Nanobody variants against the molecular chaperone TorD

The target is the molecular chaperone TorD from Geovibrionaceae. Its binding site spans helices and neighbouring loops, and mixes nonpolar, polar and charged side chains.

Target sequence: MNVNEVCETHKGRDVTFNIFSRVFNDVPDDFSDKLAADTCAYLVSVAEASENGDLKKGAQILNTLLPADKSNLESWFAENRLDRAKDFTFLFVLGQGSVSSYESVYRSPERLIKQEPWSEVKAAYALNGFKKADSNKTIEDHVSLELQFMGLLSKKAAELLQNEDFDGAEIKLKAQKDFYNNHIIKWVPDFCDKVISKSERLHTQFYVAYAYLLKGFLTEDMLFLEDLLGG

The binder is a 120-residue nanobody, numbered sequentially along its chain, that starts as: QVQLVESGGGLVQAGGSLRLSCAASGFIDNIYVTAWYRQAPGKQRELVAAILKFDGTFYADFVKGRFTISRGNAKNTVYLQMNSLSVEDTAVYYCATKERGGYTDEFAYWGQGTQVTVSS

Structure prediction before any mutation:
């Protein structure tokens, strides 16, 4: 791959991390629906081309949900927003059998928020200049923030490559690999599996599709990153 | 900040009805879900019902059609109509809200609770 192709690859990785971050961040709104409408056909196309079974399954489900006529996707998402909001609230908010969106819940012996994984994540963010707004009350080890951090590292790597700072880009990509190994892989696949396990209780299969896509994306992205960094 | 005030609890005979109210004040524009929880002595707090900003509703299985959650015309008040009450419904009932983007403890604001006592 030449430098321009590698740079565009990391821009694509940034966008993809932020798609998943937004989907799992909060209940659907106009912004998240427009993002989904603008990107879901591309996600299906890339996932169908992959040999990864989770990506193929996610694409199959999402393609079945989407209308054949894709000229009106923003309207389609707006029409389905209430059912997806009910699903989000059931999955992540109401507490009785919900899927936790926090790393500490999966990794601490007490299964509580704000444990040692949370402190480690905050430190990684600080080292790499990632800072949530003061008004943002999201706890730092929420899946949406960890994915947004990964997007930021991809964005910085692309910017550094475009400026021919290859050593700087490698530092950011190594920080991604470390964050994958120390955090993402230790819980986000299980998070996806828990979402998928709720499929029969949901009004739509939207979150099941995106959980498959996220799980498959993380597997393929880790392999890509390890191959790129020489293994 | 959001403040929540519950009202409408009290003593009622089995088979009777009560209507609980939850009035919200403060920065209420971002409230996304309002829920009723209850806690009986020695038991864990449990969801009773919830209502989304756009009126999607949820009910715990034990409700079995007896309770109805609704939003008042002013949008800052949520009601829980409780019919066909039984002794097992005796608990302190709490109103709770969650705003968009707030993930701390899932429900950021809680009322002080209102006692419901169902006598046989």

All structures and binding effects here are computed, and experiments would be needed to confirm them. Each trial edits the best design so far and is compared with it. Edits carry forward only where stated.

Trial 1 is Y103E in CDR3, where the tyrosine rests against target Tyr102 and Thr138 and its backbone hydrogen bonds to Tyr102. With this edit, the target is predicted to find the binder a looser partner. No reliable pose emerges, but a charged side chain may suit this spot less than one with nonpolar surface.

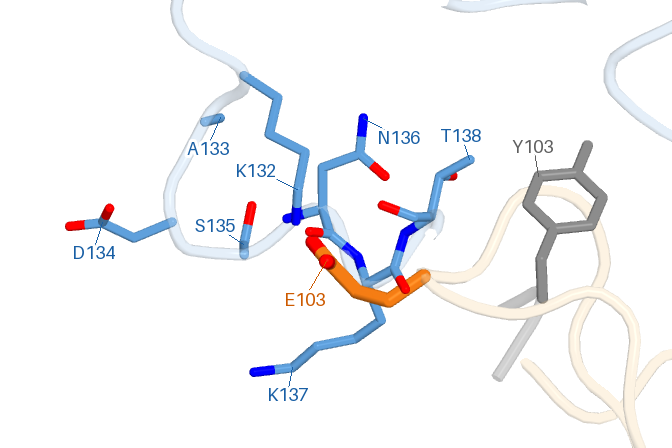
Y103E laid onto the earlier pose, with the old side chain gray, the new one orange, and target residues including Lys137 and Thr138 blue. In every panel, a dashed line is a polar contact in that particular model; the text follows the consensus of the predictions, so the two can differ.

Trial 2 pairs F58H with Y103Q. Binder Phe58, in CDR2, lies against target Lys86, Thr89, Phe90 and Leu94, while binder Tyr103 meets target Tyr102 and Thr138. Given both edits, the variant is expected to fall short of the best design so far. Its placement is uncertain. Both edits add polarity at packing positions, and their effects cannot be separated here.

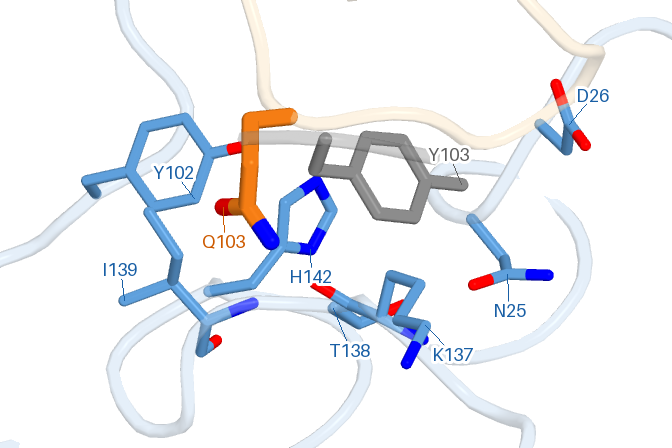
Y103Q laid onto the earlier pose, near target Tyr102 and Thr138.

Trial 3 is D105Q in CDR3, where the aspartate only grazes target Ile113. Checked in silico, it looks like a wash. The glutamine meets target Phe92 and Ser100 and hydrogen bonds to the Val99 backbone, while the backbone of binder Gly102 bonds to target Tyr102. Why these added contacts bring no gain is unclear.

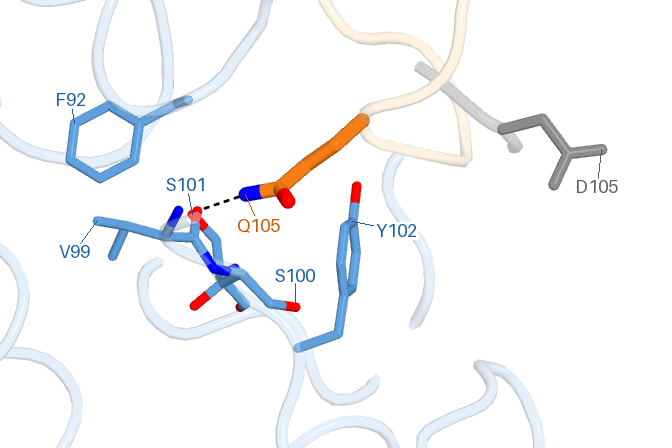
D105Q in the new pose, near target Phe92, Val99 and Ser100.

Trial 4 is F58H alone, replacing the ring that covers target Lys86, Thr89, Phe90 and Leu94. If it is built in, the target is expected to find a far looser partner. The variant cannot be placed reliably. A smaller, more polar ring is probably a poor match for this largely nonpolar patch.

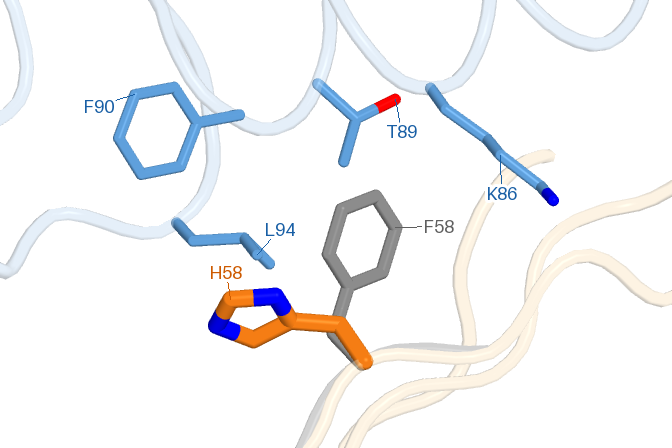
F58H laid onto the earlier pose, near target Lys86, Thr89, Phe90 and Leu94.

Trial 5 combines Y103E and F107M. The tyrosine contacts target Tyr102 and Thr138, and the phenylalanine brushes target Val93 and Leu94. Given this pair, predicted binding falls far below that of the best design so far. There is no dependable pose, but Y103E alone costs less, suggesting that the methionine adds to the loss.

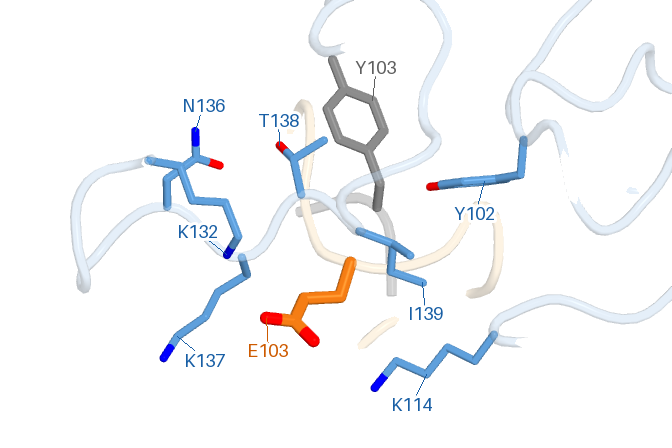
Y103E laid onto the earlier pose, near target Tyr102, Lys114 and Thr138.

Trial 6 is L52H in CDR2, where the leucine sits against target Ala85, Lys86 and Thr89. In silico, this looks like a large downgrade. The model settles on no clear arrangement. This stretch of helix may prefer an aliphatic side chain to a flat, polar ring.

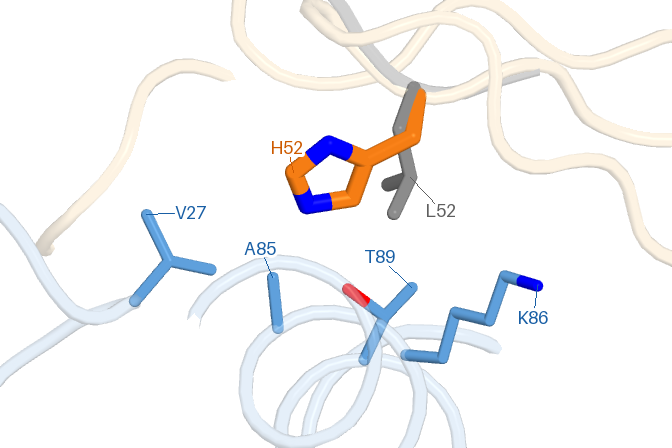
L52H laid onto the earlier pose, near target Ala85, Lys86 and Thr89.

Trial 7 joins Y103D with T104I. The tyrosine leans on target Tyr102 and Thr138, and the threonine lightly touches target Tyr102 and Ile139. With both installed, the target is predicted to find a much looser partner. The new contacts are uncertain. An acid at binder position 103 may again be unwelcome, though the isoleucine could also contribute.

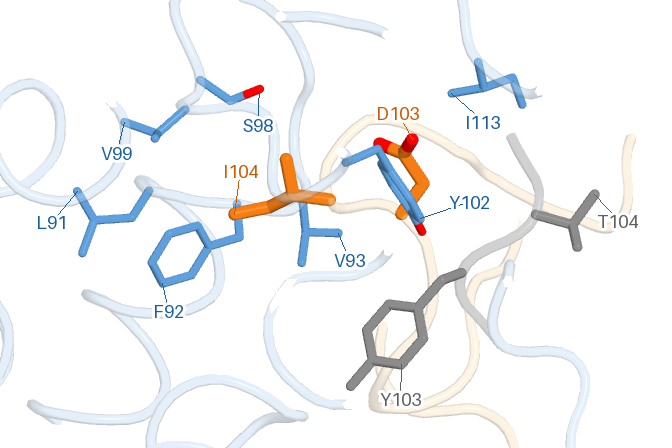
Y103D and T104I laid onto the earlier pose, with target Phe92, Tyr102 and Ile113.

Trial 8 is G101E in CDR3, where the glycine backbone hydrogen bonds to target Asp26. Given this edit, the variant is expected to bind far more weakly than the best design so far. No trustworthy pose results. Glutamate might repel that aspartate, or disturb a loop shape that needs glycine.

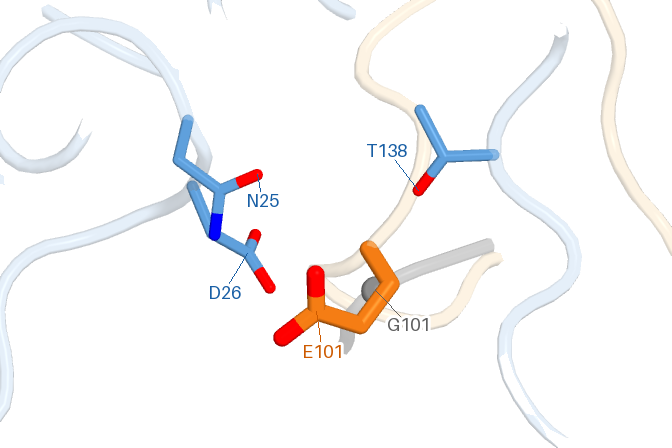
G101E laid onto the earlier pose, near target Asn25, Asp26 and Thr138.

Trial 9 is L52Y, replacing the leucine that meets target Ala85, Lys86 and Thr89. The computed result is a large downgrade. The binding geometry is unresolved, but tyrosine, like histidine, may be too rigid and polar for this space.

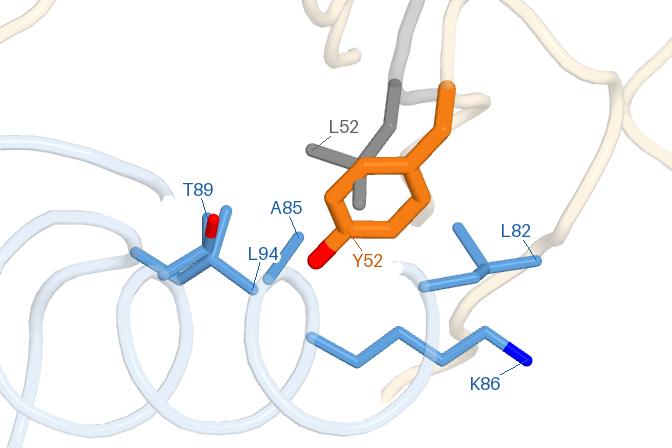
L52Y with target Ala85, Lys86 and Thr89.

Trial 10 makes D105N and E106W together. The aspartate skims target Ile113, and the glutamate has no consistent contact. If both are introduced, the target is predicted to find a far tighter partner, and both carry forward. Binder Asn105 rests on target Phe92, hydrogen bonds to Ser101 and His142, and bonds through its backbone to Tyr102. Binder Trp106 lies against target Tyr102 and Ile139. Elsewhere, binder Glu99 gains a salt bridge to target Lys137, binder Gly102 a backbone bond to target Thr138, and binder Tyr103 contact with target Ser144. CDR3 seems to seat more fully, though this trial cannot credit either edit alone.

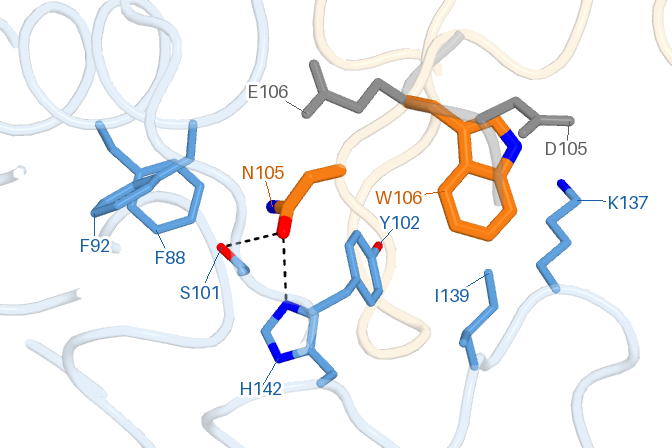
D105N and E106W in the new pose, with target Phe92, Ser101, Tyr102, Ile139 and His142.

Trial 11 is F54E in CDR2, where the phenylalanine just reaches target Leu82. Given this edit, the variant is expected to far surpass the best design so far, and it carries forward. The glutamate's contact is equally marginal, while binder Arg100 loses its salt bridge to target Asp29 and binder Gly102 its bond to target Thr138. The contacts do not explain the gain.

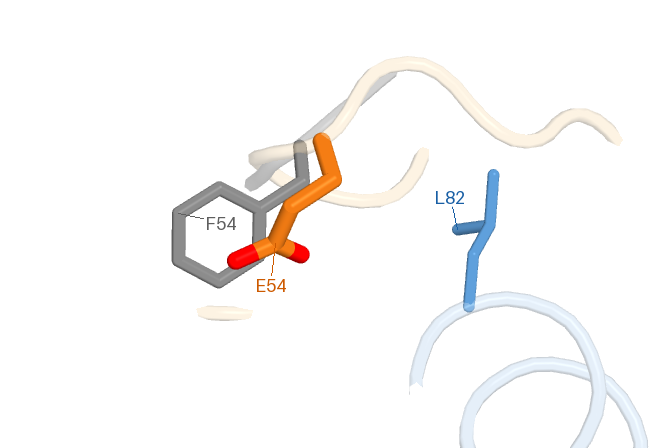
F54E beside target Leu82.

Trial 12 is W106E, restoring glutamate where the tryptophan covers target Tyr102 and Ile139. Checked in silico, it looks like an upgrade, and it is kept. The glutamate both touches and hydrogen bonds to target Tyr102. Binder Tyr103 gains a backbone-to-backbone bond with target Ile139, and binder Asn105 reaches target Val93. The tryptophan thus appears dispensable, pointing to D105N as the useful edit in trial 10.

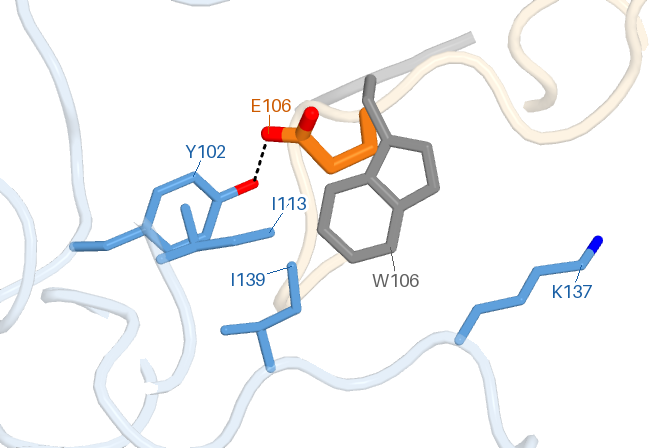
W106E with target Tyr102 and Ile139.

Trial 13 is G102P, at a glycine in faint contact with target Asn25 and Asp26. With proline there, the target is predicted to find an essentially unchanged partner. The proline only brushes those residues and target Thr138, so the loop probably accommodates it without benefit.

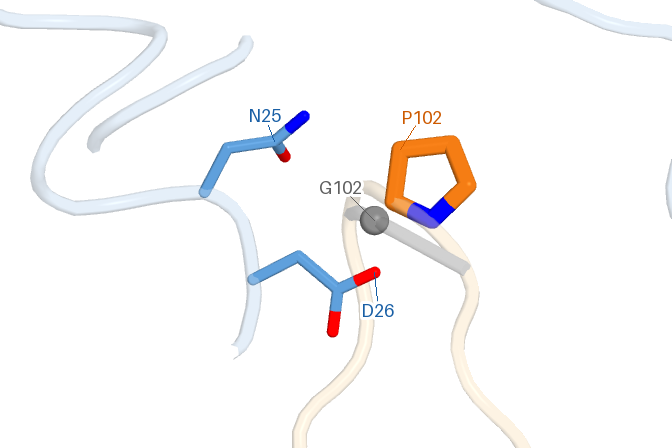
G102P near target Asn25 and Asp26.

Trial 14 is N105G. The asparagine lies against target Phe92 and Val93 and bonds to Ser101, His142 and, through its backbone, Tyr102. Given glycine, the variant is expected to fall far short of the best design so far. Only glancing contacts remain at this position. Binder Thr104 picks up a bond to target His142, and binder Tyr103 trades target Asn25 for packing against Lys137 and Ile139. These shifts apparently cannot replace the asparagine's hydrogen bonds.

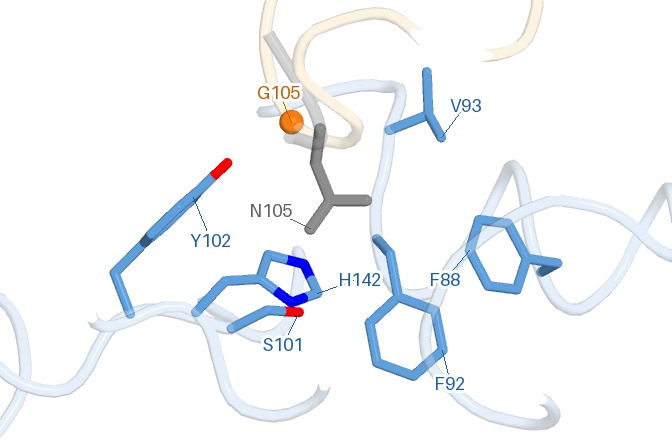
N105G with target Phe92, Ser101 and His142.

Trial 15 tries Y103E in the current background. The tyrosine now contacts target Asn25, Thr138, Ser144 and Leu145, hydrogen bonds to Gln148, and uses its backbone to bond with Asn25 and Ile139. In silico, the edit looks like a downgrade. Glutamate keeps the bond to target Ile139 and forms a salt bridge with Lys114, but binder Glu106 loses its bond to target Tyr102. The new charge pair probably does not repay the lost packing.

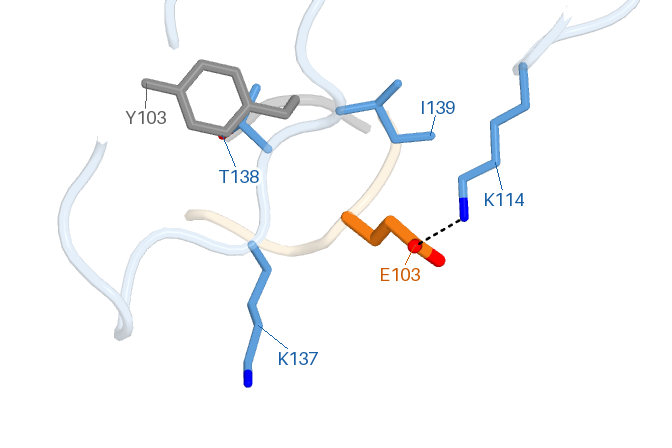
Y103E in the new pose, with target Lys114 and Ile139.

Trial 16 combines Y103H and N105G. The tyrosine reaches from target Asn25 to Leu145 and Gln148, and the asparagine bonds to target Ser101 and His142. If both are replaced, the target is expected to find a far looser partner. The histidine meets target Asn25, Asp26, Thr138 and His142, the glycine keeps only a backbone bond to target Tyr102, and binder Glu106 loses its hold on that residue. N105G alone causes a large loss, so the histidine's share is unknown.

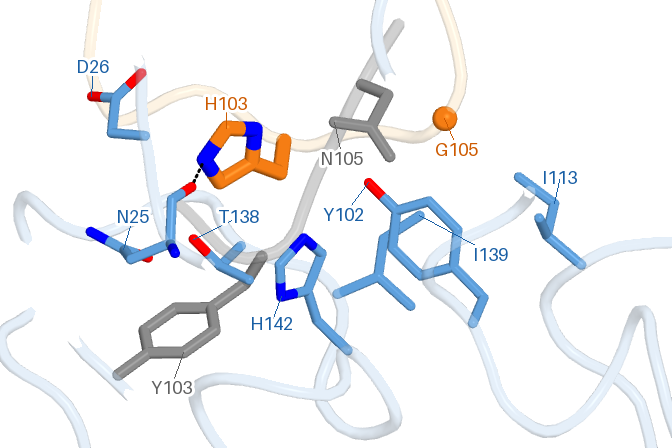
Y103H and N105G in the new pose, with target Asn25, Tyr102 and His142.

Trial 17 is Y103V, replacing the ring that touches target Asn25, Thr138, Ser144 and Leu145 and bonds to Gln148. Given valine, the variant is expected to roughly equal the best design so far, which stays in place. Valine nestles against target Thr138, His142 and Leu145 and makes backbone bonds with Lys137 and Ile139. Nonpolar packing and backbone pairing may therefore matter more here than an aromatic ring.

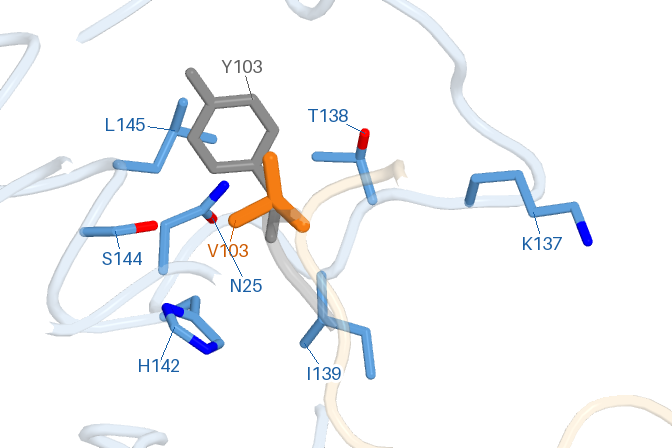
Y103V with target Thr138, Ile139, His142 and Leu145.

The overall best design comes from trial 12. It differs from the start by F54E and D105N and is predicted to bind far better, with a confidently modelled interface.

Final sequence: QVQLVESGGGLVQAGGSLRLSCAASGFIDNIYVTAWYRQAPGKQRELVAAILKEDGTFYADFVKGRFTISRGNAKNTVYLQMNSLSVEDTAVYYCATKERGGYTNEFAYWGQGTQVTVSS

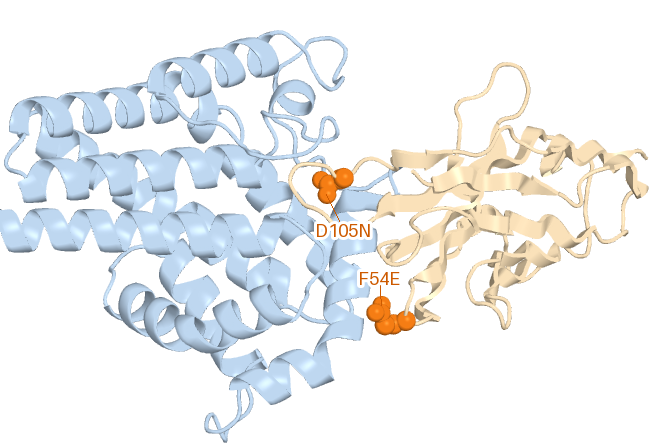
The whole final complex, with the target pale blue, the binder pale orange, and the F54E and D105N side chains as orange spheres.

The predictions favor a binder that covers the target helix from Ala85 to Leu94 with nonpolar side chains, particularly binder Leu52 and Phe58. Histidine at either position, or tyrosine at 52, is strongly disfavored. At the peripheral binder position 54, glutamate is preferred to phenylalanine for reasons the contacts leave open.

In CDR3, the predictions favor asparagine at 105, bonding to target Ser101 and His142, and glutamate over tryptophan at 106, beside target Tyr102. Binder position 101 does better with glycine than with glutamate next to target Asp26, while binder position 102 accepts glycine or proline. Position 103 of the binder calls for an uncharged side chain that packs well, such as tyrosine or valine. An acid there, or glycine at 105, is expected to weaken binding.